User: What surface does this nanobody cover on its target, the probable septum site-determining protein MinC from an unclassified Clostridium?

The target is: MRRAVKKETAKDETKEVKELGLHGIKKSFNKEIATSKTKFYKGSLRSGQKIEFEGSLVILGDVNAGAEVLAEDNVVVLGNLRGMAHAGAKGNKEAIIAAASIESAQVRIADIVKEIEKESDSEEIAKYAYVNKEGEIILTQ

The starting binder is: QVQLVESGGGLVQAGGSLRLSCAASGSSIRDSPTGWYRQAPGKQRELVAAILASGETYYADSVKGRFTLSRDNAKNTVYLQMNSLKPEDTAVYYCNVFGERVYWGQGTQVTVSS

The two are predicted to dock like this:
Amino acid sequence: MRRAVKKETAKDETKEVKELGLHGIKKSFNKEIATSKTKFYKGSLRSGQKIEFEGSLVILGDVNAGAEVLAEDNVVVLGNLRGMAHAGAKGNKEAIIAAASIESAQVRIADIVKEIEKESDSEEIAKYAYVNKEGEIILTQ
Amino acid sequence: QVQLVESGGGLVQAGGSLRLSCAASGSSIRDSPTGWYRQAPGKQRELVAAILASGETYYADSVKGRFTLSRDNAKNTVYLQMNSLKPEDTAVYYCNVFGERVYWGQGTQVTVSS
């Protein structure tokens, strides 16, 4: 009989991006839940403010231009990242930076620096930064 | 895959209340940080409220005391109860989930008339 099985319209339109983001974000949040080495900062940071922690940092707010956050491990910003974020500050290249939006910002992982400039409202909004095997910071969704 | 559907927006007079819902499908949100964001015309999107897997919550200073975030794990839904609404609260409200990636809903319009 020629009746087709109904196929779900399940989307895999982000399969490649999903796989990359899955590793970074899932790993970071699992560690956040399970470890006492994560510091939660409640609030946004303004120009001239800096916070450091010998572990991972989760910012419950924005990191605005002129503000700096440094962590020995991961940095997660639940708001917008517009300032400087430094993950893996003592050399951990496996550290990641995640945010609701990575906008015009400076991101650092270990000793690697990348400046991010947004010139158009239609650009893809990066949410995740990591170091690839070539030692370069990659921004992805 | 996680899909998020916001609802509950609309037009309301200043001083009124609205309850936004963000229903998630595809994966449980129990262990994922979730948040509500808003974007007013001509402004950048801002974090309004968030809830961590632990149940710990955050509220922006502009909404603290007026907005309440809650999570119903059985319905896989996050709610934002908005009381004492002001014209300044007018915006498109989005929910998100920090799961295996950052997932966003489509947004729901909230308009507060003076």
């Amino acid at each position: 009989m020629r009746r087709a099985v109904k196929k779900e319209t399940a989307k895999d339109e982000t399969k490649e991006v999903k796989e990359l983001g899955l590793h970074g974000i899932k790993k970071s949040f699992n560690k956040e839940i399970a470890t006492s080495k994560t510091k939660f900062y409640k609030g946004s940071l303004r120009s001239g403010q800096k916070i450091e922690f010998e572990g991972s940092l989760v910012i419950l707010g924005d990191v605005n231009a002129g503000a700096e956050v440094l962590a020995e491990d991961n940095v997660v910003v639940l708001g917008n990242l517009r300032g400087m974020a430094h993950a893996g500050a003592k050399g951990n290249k496996e550290a990641i930076i995640a945010a609701a939006s990575i906008e015009s910002a400076q991101v650092r992982i270990a000793d690697i620096v990348k400046e991010i400039e947004k010139e158009s409202d239609s650009e893809e909004i990066a949410k995740y930064a990591y170091v690839n095997k070539e030692g370069e910071i990659i921004l992805t969704q | 895959q996680v899909q998020l559907v916001e609802s509950g927006g609309g037009l309301v007079q200043a001083g009124g209340s609205l309850r936004l819902s963000c229903a998630a499908s595809g994966s449980s949100i129990r262990d994922s940080p979730t948040g509500w964001y808003r974007q007013a015309p001509g402004k950048q999107r801002e974090l309004v409220a968030a809830i961590l897997a632990s149940g710990e919550t955050y509220y922006a200073d502009s909404v603290k005391g007026r907005f309440t975030l809650s999570r119903d794990n059985a319905k896989n839904t996050v709610y934002l109860q908005m009381n004492s609404l002001k014209p300044e609260d007018t915006a498109v409200y989005y929910c998100n989930v920090f799961g295996e990636r950052v997932y966003w809903g489509q947004g729901t319009q909230v308009t507060v008339s003076s």

Expert: The surface in question spans a helix, several strands and their adjoining loops, though the starting binder has no reliable placement on it. Every structure and outcome here is a computer prediction, not a measurement. Residues are numbered sequentially along each chain, without an antibody scheme, and each round is compared with the baseline, the best design so far.

User: Rate G99V: helps, hurts, or neutral?

Expert: It hurts predicted binding. Valine adds a branched side chain to a flexible spot in CDR3, but neither version docks convincingly, so contacts cannot explain the drop.

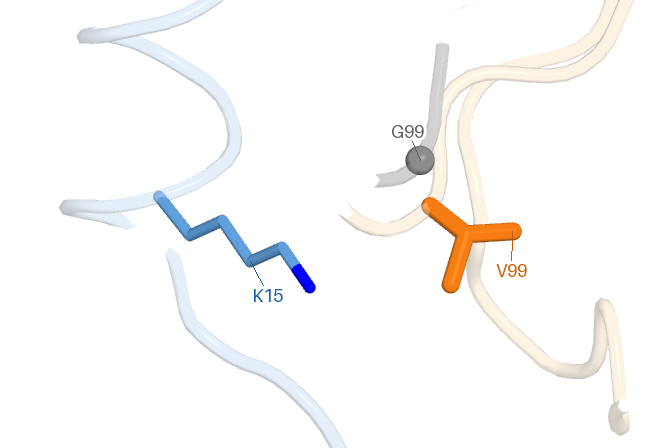
G99V near target Lys15, with the old binder laid onto the new pose, the old side chain gray, the new one orange and target residues blue. Each close-up shows one of several predicted models, with close polar atoms joined by dashes; only those that persist from model to model count as bonds in the text.

User: Y58L would impair recognition of the target. True?

Expert: True, recognition is predicted to suffer. CDR2 loses an aromatic ring and its hydroxyl, but with both poses uncertain, the cause is unclear.

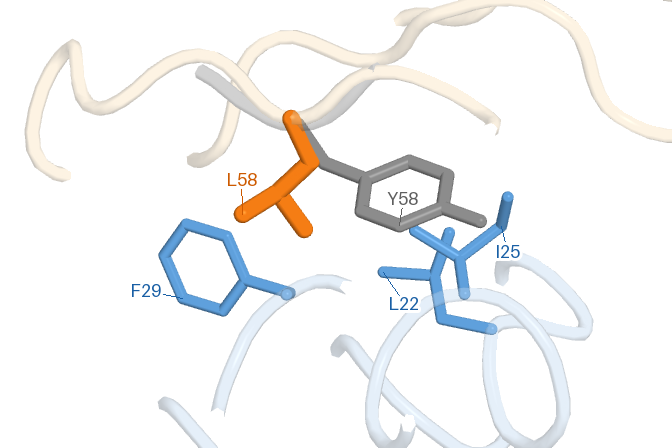
Y58L near target Leu22, Ile25 and Phe29, with the old binder laid onto the new pose.

User: How would F98L change the binder's engagement with the target?

Expert: It weakens modelled engagement. Leucine shrinks this CDR3 side chain, again with no trustworthy pose to interpret. The starting design remains the baseline.

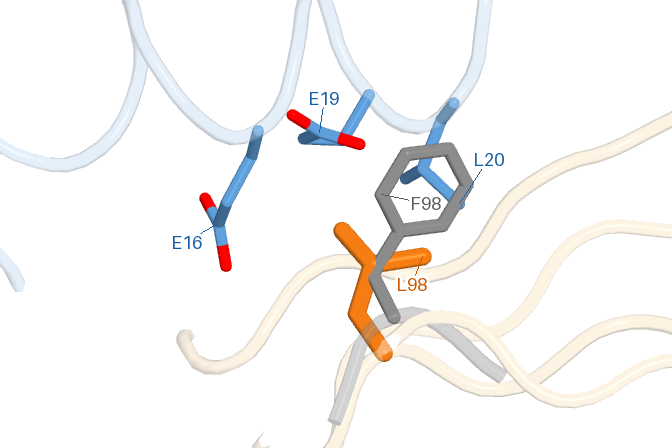
F98L near target Glu16, Glu19 and Leu20, with the old binder laid onto the new pose.

User: Does G99M help, hurt, or make no difference?

Expert: It helps predicted binding greatly and becomes the baseline. The binder now settles into a defined pose, with the backbone of Met99 in CDR3 hydrogen-bonding to target Tyr128. Since valine does worse than glycine here, bulk alone seems insufficient. Methionine may steady the loop without valine's crowding near the backbone.

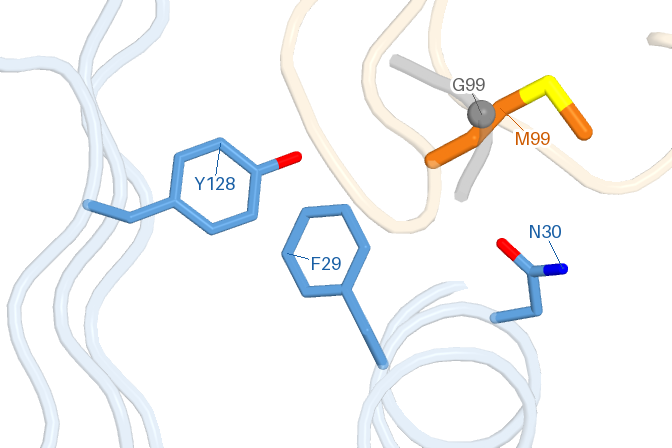
G99M with target Phe29, Asn30 and Tyr128.

User: S32V+E100D would impair recognition. True?

Expert: True, and the predicted loss is large. In the baseline, Ser32 in CDR1 has no consistent partner, and Glu100 in CDR3 grazes target Lys26 and Tyr128. With both mutations the defined pose disappears, and this round cannot apportion the blame.

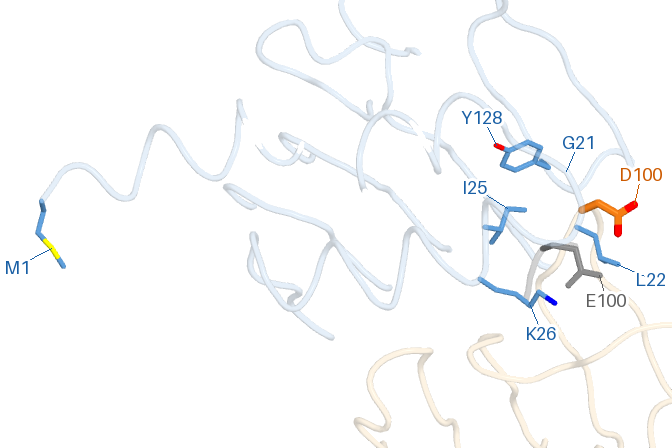
E100D with target Ile25, Lys26 and Tyr128 among its neighbours.

User: How would E100D alone change engagement?

Expert: It weakens computed engagement, so Glu100 stays. Aspartate keeps the charge on a shorter side chain and only brushes target Gly24, Ile25, Lys26 and Tyr128. Elsewhere, binder Leu52 loses its packing against target Leu60. Glutamate's extra reach may suit this site better.

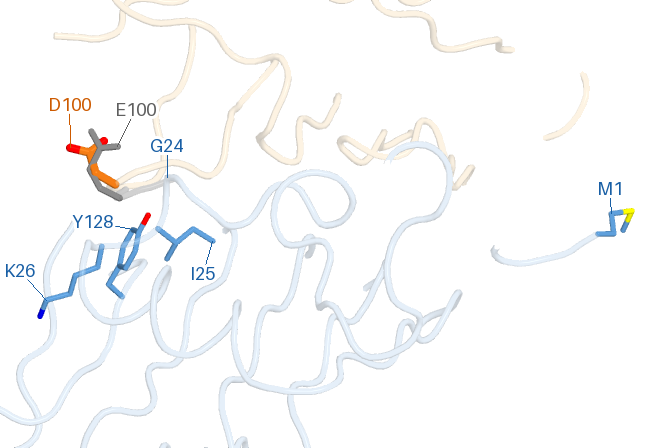
E100D with target Gly24, Ile25, Lys26 and Tyr128.

User: Rate P33I: helps, hurts, or neutral?

Expert: It helps in the prediction and is carried forward. Pro33 in CDR1 hardly reaches target Leu78, whereas isoleucine rests against it. That hydrophobic fit plausibly outweighs the losses in CDR2, where Leu52 leaves target Leu60, and both Glu56's packing and Thr57's backbone hydrogen bond with target Lys42 disappear.

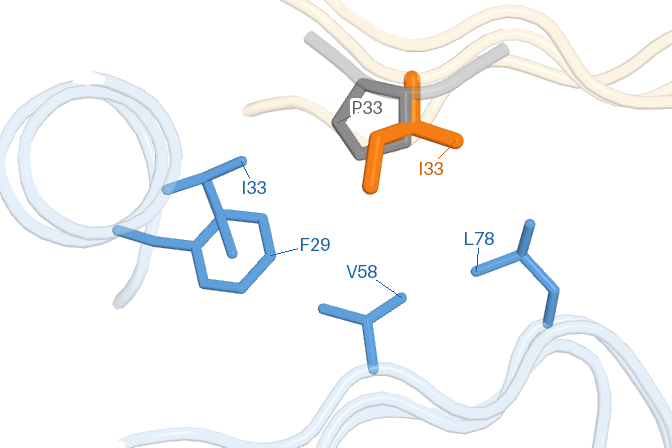
P33I with target Phe29, Ile33, Val58 and Leu78.

User: S32D+Y58L would impair recognition. True?

Expert: True, predicted recognition falls sharply. Binder Ser32 skims target Asn30, while aspartate finds no lasting contact. Leu58 lies against target Lys42 and Leu60, as tyrosine does. The framework even gains hydrogen bonds from Arg45 to target Asn80 and Ala100, and packing from Trp104 to target Lys127. The contacts do not explain the loss, and neither mutation is kept.

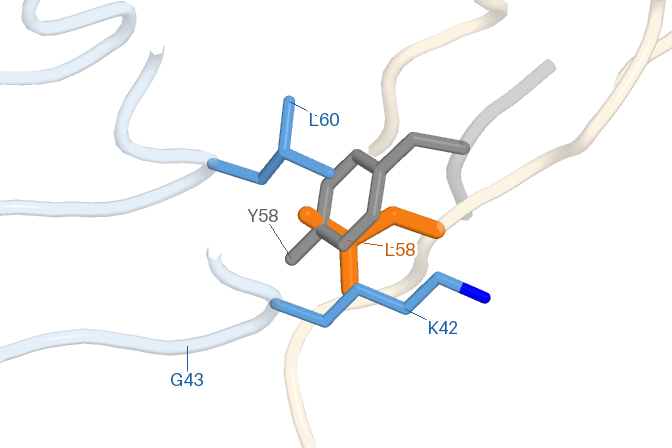
Y58L with target Lys42, Gly43 and Leu60.

User: How would Y58H+F98L change engagement?

Expert: It greatly weakens modelled engagement. Binder Tyr58 normally covers target Lys42 and Leu60, and Phe98 sits among target Val76, Leu78, Ala99 and Ala100. The variant has no dependable pose. Shrinking both aromatics probably removes useful nonpolar surface, though their effects cannot be separated here.

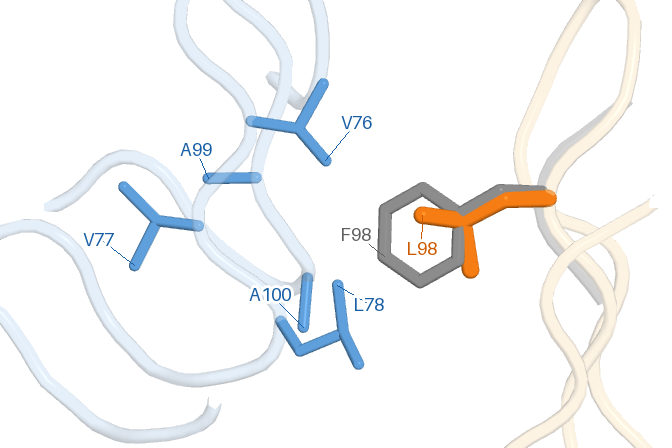
F98L laid onto the baseline pose, with target Val76, Leu78, Ala99 and Ala100.

User: Is L52Y helpful, harmful, or neutral?

Expert: It is predicted to be very harmful. Leu52 in CDR2 nestles against target Phe40, and with tyrosine the binder no longer docks reliably. A larger, rigid ring with a polar tip may fit this hydrophobic spot poorly.

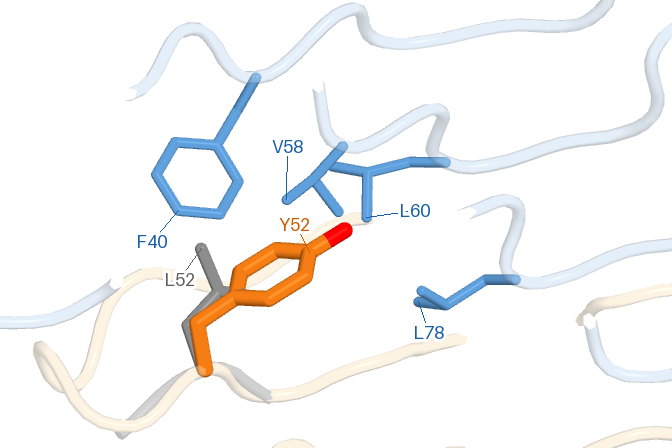
L52Y laid onto the baseline pose, with target Phe40, Val58, Leu60 and Leu78.

User: E56R+R101F would impair recognition. True?

Expert: True, the expected impairment is severe. Position 56 in CDR2 makes no stable contact with either charge. In CDR3, Arg101's backbone hydrogen bond to target Tyr128 gives way to Phe101 packing against target Leu22 and Gln141. Binder Phe98 also gains contact with target Ala98, and Trp104 with target Lys127. The added contacts leave the decline unexplained, and the baseline stands.

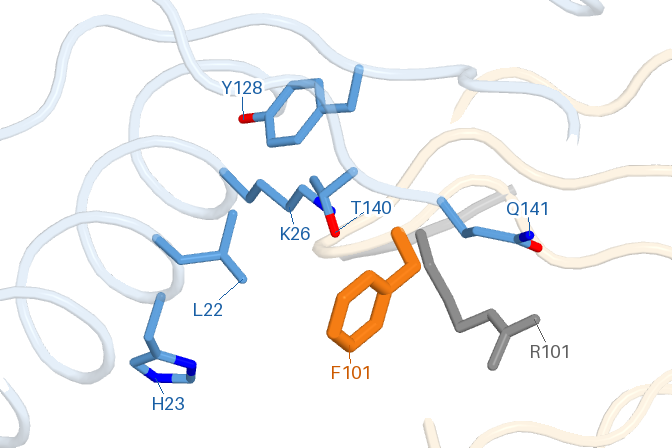
R101F with target Leu22, Tyr128 and Gln141 among its neighbours.

User: How would S32V+R101G change engagement?

Expert: It strengthens predicted engagement, and both mutations join the baseline. Val32 presses against target Asn30, which serine only skims. The backbone of binder Ile33 gains a hydrogen bond to that asparagine, and binder Ala53 meets target Ile33 and Ala34.

Gly101 merely brushes target Tyr128 and Gln141. The backbone bonds from binder positions 99 and 101 to Tyr128 are lost, as is Phe98's packing with target Ala100. A closer fit along the target helix may compensate, but neither mutation can take the credit alone.

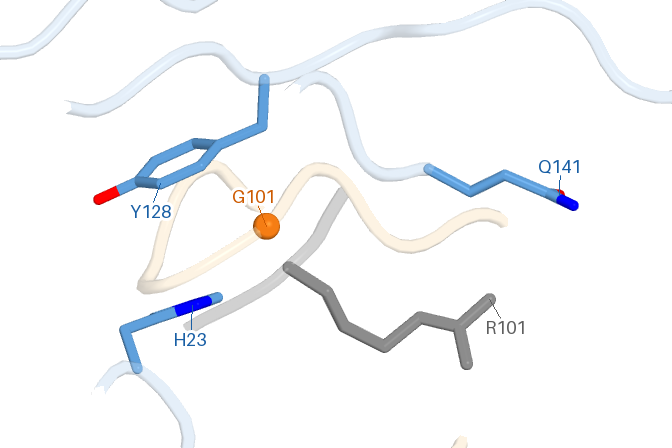
R101G with target His23, Tyr128 and Gln141.

User: Rate E56F: helps, hurts, or neutral?

Expert: It is about neutral in the prediction and is not kept. Binder Glu56 lightly touches target Phe40 and Lys42, and phenylalanine does little more with Lys42 and Leu60. This suggests a peripheral position.

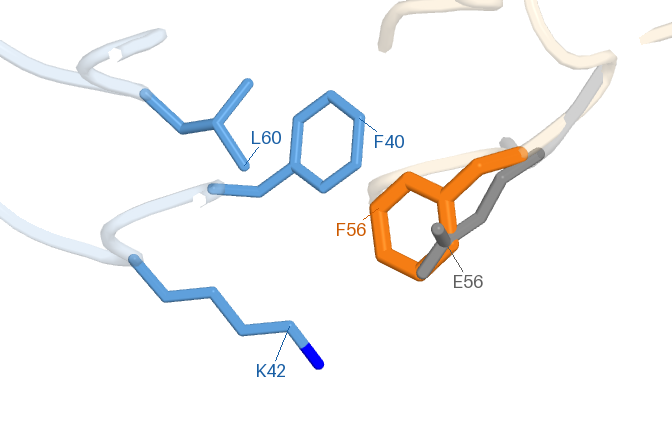
E56F with target Phe40, Lys42 and Leu60.

User: F98A would impair recognition. True?

Expert: True, computed recognition drops steeply. Binder Phe98 contacts target Phe29, Val76, Leu78, Ala98 and Ala99, while its backbone hydrogen-bonds to Asn30. With alanine, no convincing pose remains. A methyl group presumably cannot fill the hydrophobic space that the ring occupies.

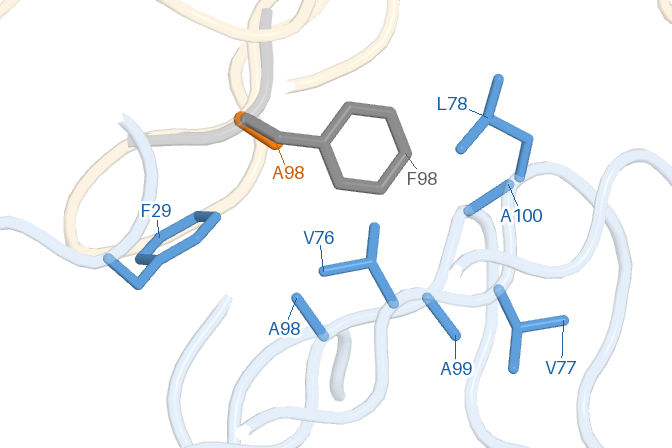
F98A laid onto the baseline pose, with target Phe29, Val76, Leu78, Ala98 and Ala99.

User: How would A53P change engagement?

Expert: It strengthens modelled engagement and enters the baseline. Ala53 in CDR2 lies against target Asn30, Ile33 and Ala34, and proline keeps only Ile33 and Ala34. New contacts therefore do not explain the gain. Proline's restricted backbone may hold the loop in a shape that suits the helix.

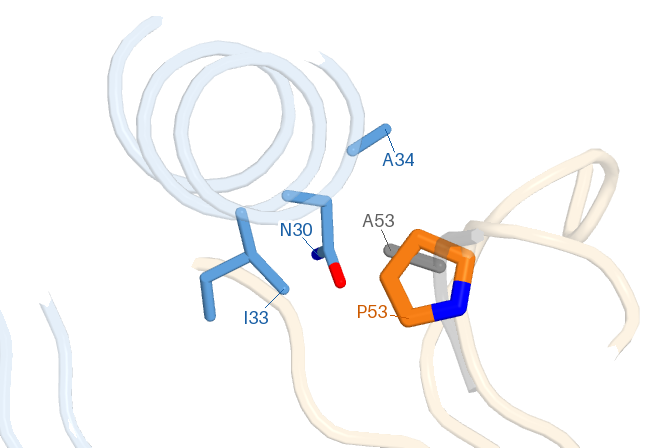
A53P with target Asn30, Ile33 and Ala34.

User: Does L52S help, hurt, or make no difference?

Expert: It hurts predicted binding badly. Small, polar serine replaces the leucine resting on target Phe40, and the pose becomes uncertain. Together with the tyrosine result, this suggests that the site needs a medium-sized hydrophobic side chain.

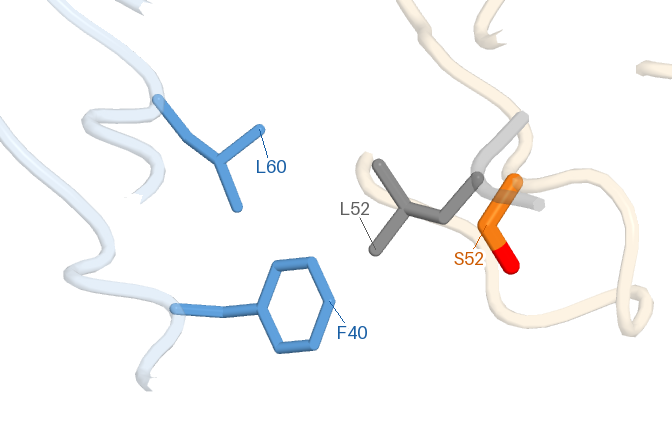
L52S laid onto the baseline pose, with target Phe40 and Leu60.

User: M99G+G101R would impair recognition. True?

Expert: True, restoring these starting residues is predicted to impair it greatly. Binder Met99 only grazes target Lys26, Phe29, Asn30 and Tyr128, while Gly99 forms a backbone hydrogen bond to Tyr128. Position 101 brushes Tyr128 either way, with arginine also reaching Gln141. Elsewhere, binder Glu100 loses its packing with target Ile25, and Trp104 with target Ala100 and Lys127. The pair may reshape CDR3 at a cost that the hydrogen bond cannot repay.

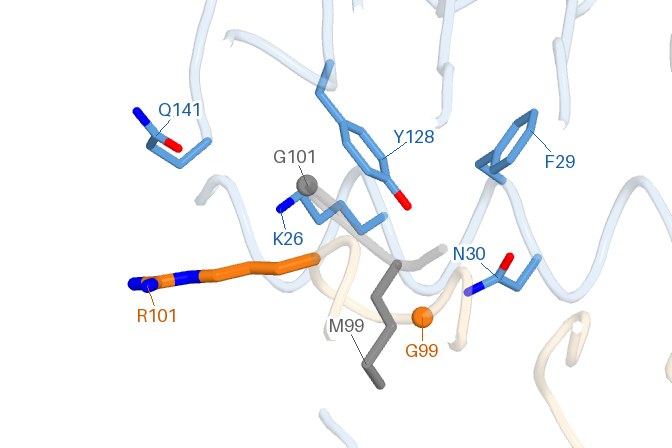
M99G+G101R with target Lys26, Phe29, Asn30, Tyr128 and Gln141.

User: Which design comes out best overall?

Expert: The one carrying S32V+P33I+A53P+G99M+R101G. Its predicted binding is far better than that of the start, and its interface is modelled with confidence.

Its sequence is: QVQLVESGGGLVQAGGSLRLSCAASGSSIRDVITGWYRQAPGKQRELVAAILPSGETYYADSVKGRFTLSRDNAKNTVYLQMNSLKPEDTAVYYCNVFMEGVYWGQGTQVTVSS

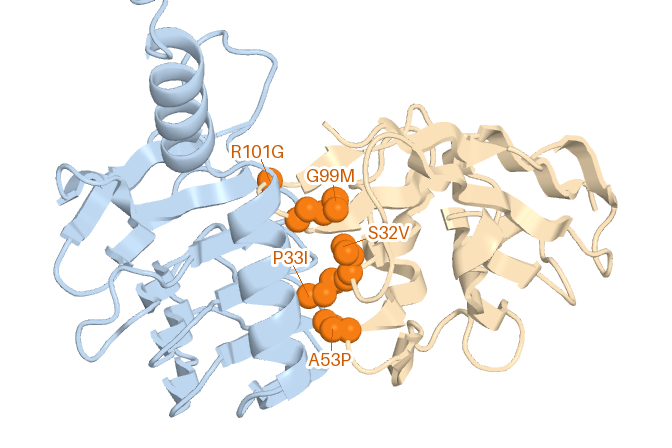
The whole final complex, with the target pale blue, the binder pale orange and the side chains that differ from the start as orange spheres.

User: What does this target want from a binder?

Expert: The predictions favor hydrophobic coverage around target Leu78 and the neighbouring strands. Binder Phe98 supplies a large ring against target Val76, Leu78, Ala98 and Ala99, and binder Ile33 adds an aliphatic contact with Leu78. In CDR2, medium-sized Leu52 meets target Phe40, and aromatic Tyr58 covers Lys42 and Leu60.

Along the target helix, they favor compact Pro53 against target Ile33 and Ala34, backbone hydrogen bonds from binder positions 33 and 98 to Asn30, and the reach of Glu100 toward Ile25, Lys26 and nearby Tyr128. Methionine is preferred at binder position 99, possibly for loop shape, while Val32 and Gly101 are supported only as a pair.

Several unmutated binder residues complete the modelled interface, though their importance is untested. Tyr37 hydrogen-bonds to the backbone of target Leu78, Gln44 bonds to Arg82, Leu47 meets Leu60 and Leu78, and Val102 and Trp104 lie against Lys127.

The predictions argue against shrinking binder Phe98, replacing Leu52 with something small and polar or bulky and aromatic, and shortening Glu100. Replacing Tyr58 also looks unfavorable, on less direct evidence. Extra contacts alone are a poor guide, since some variants gain them and still fare much worse.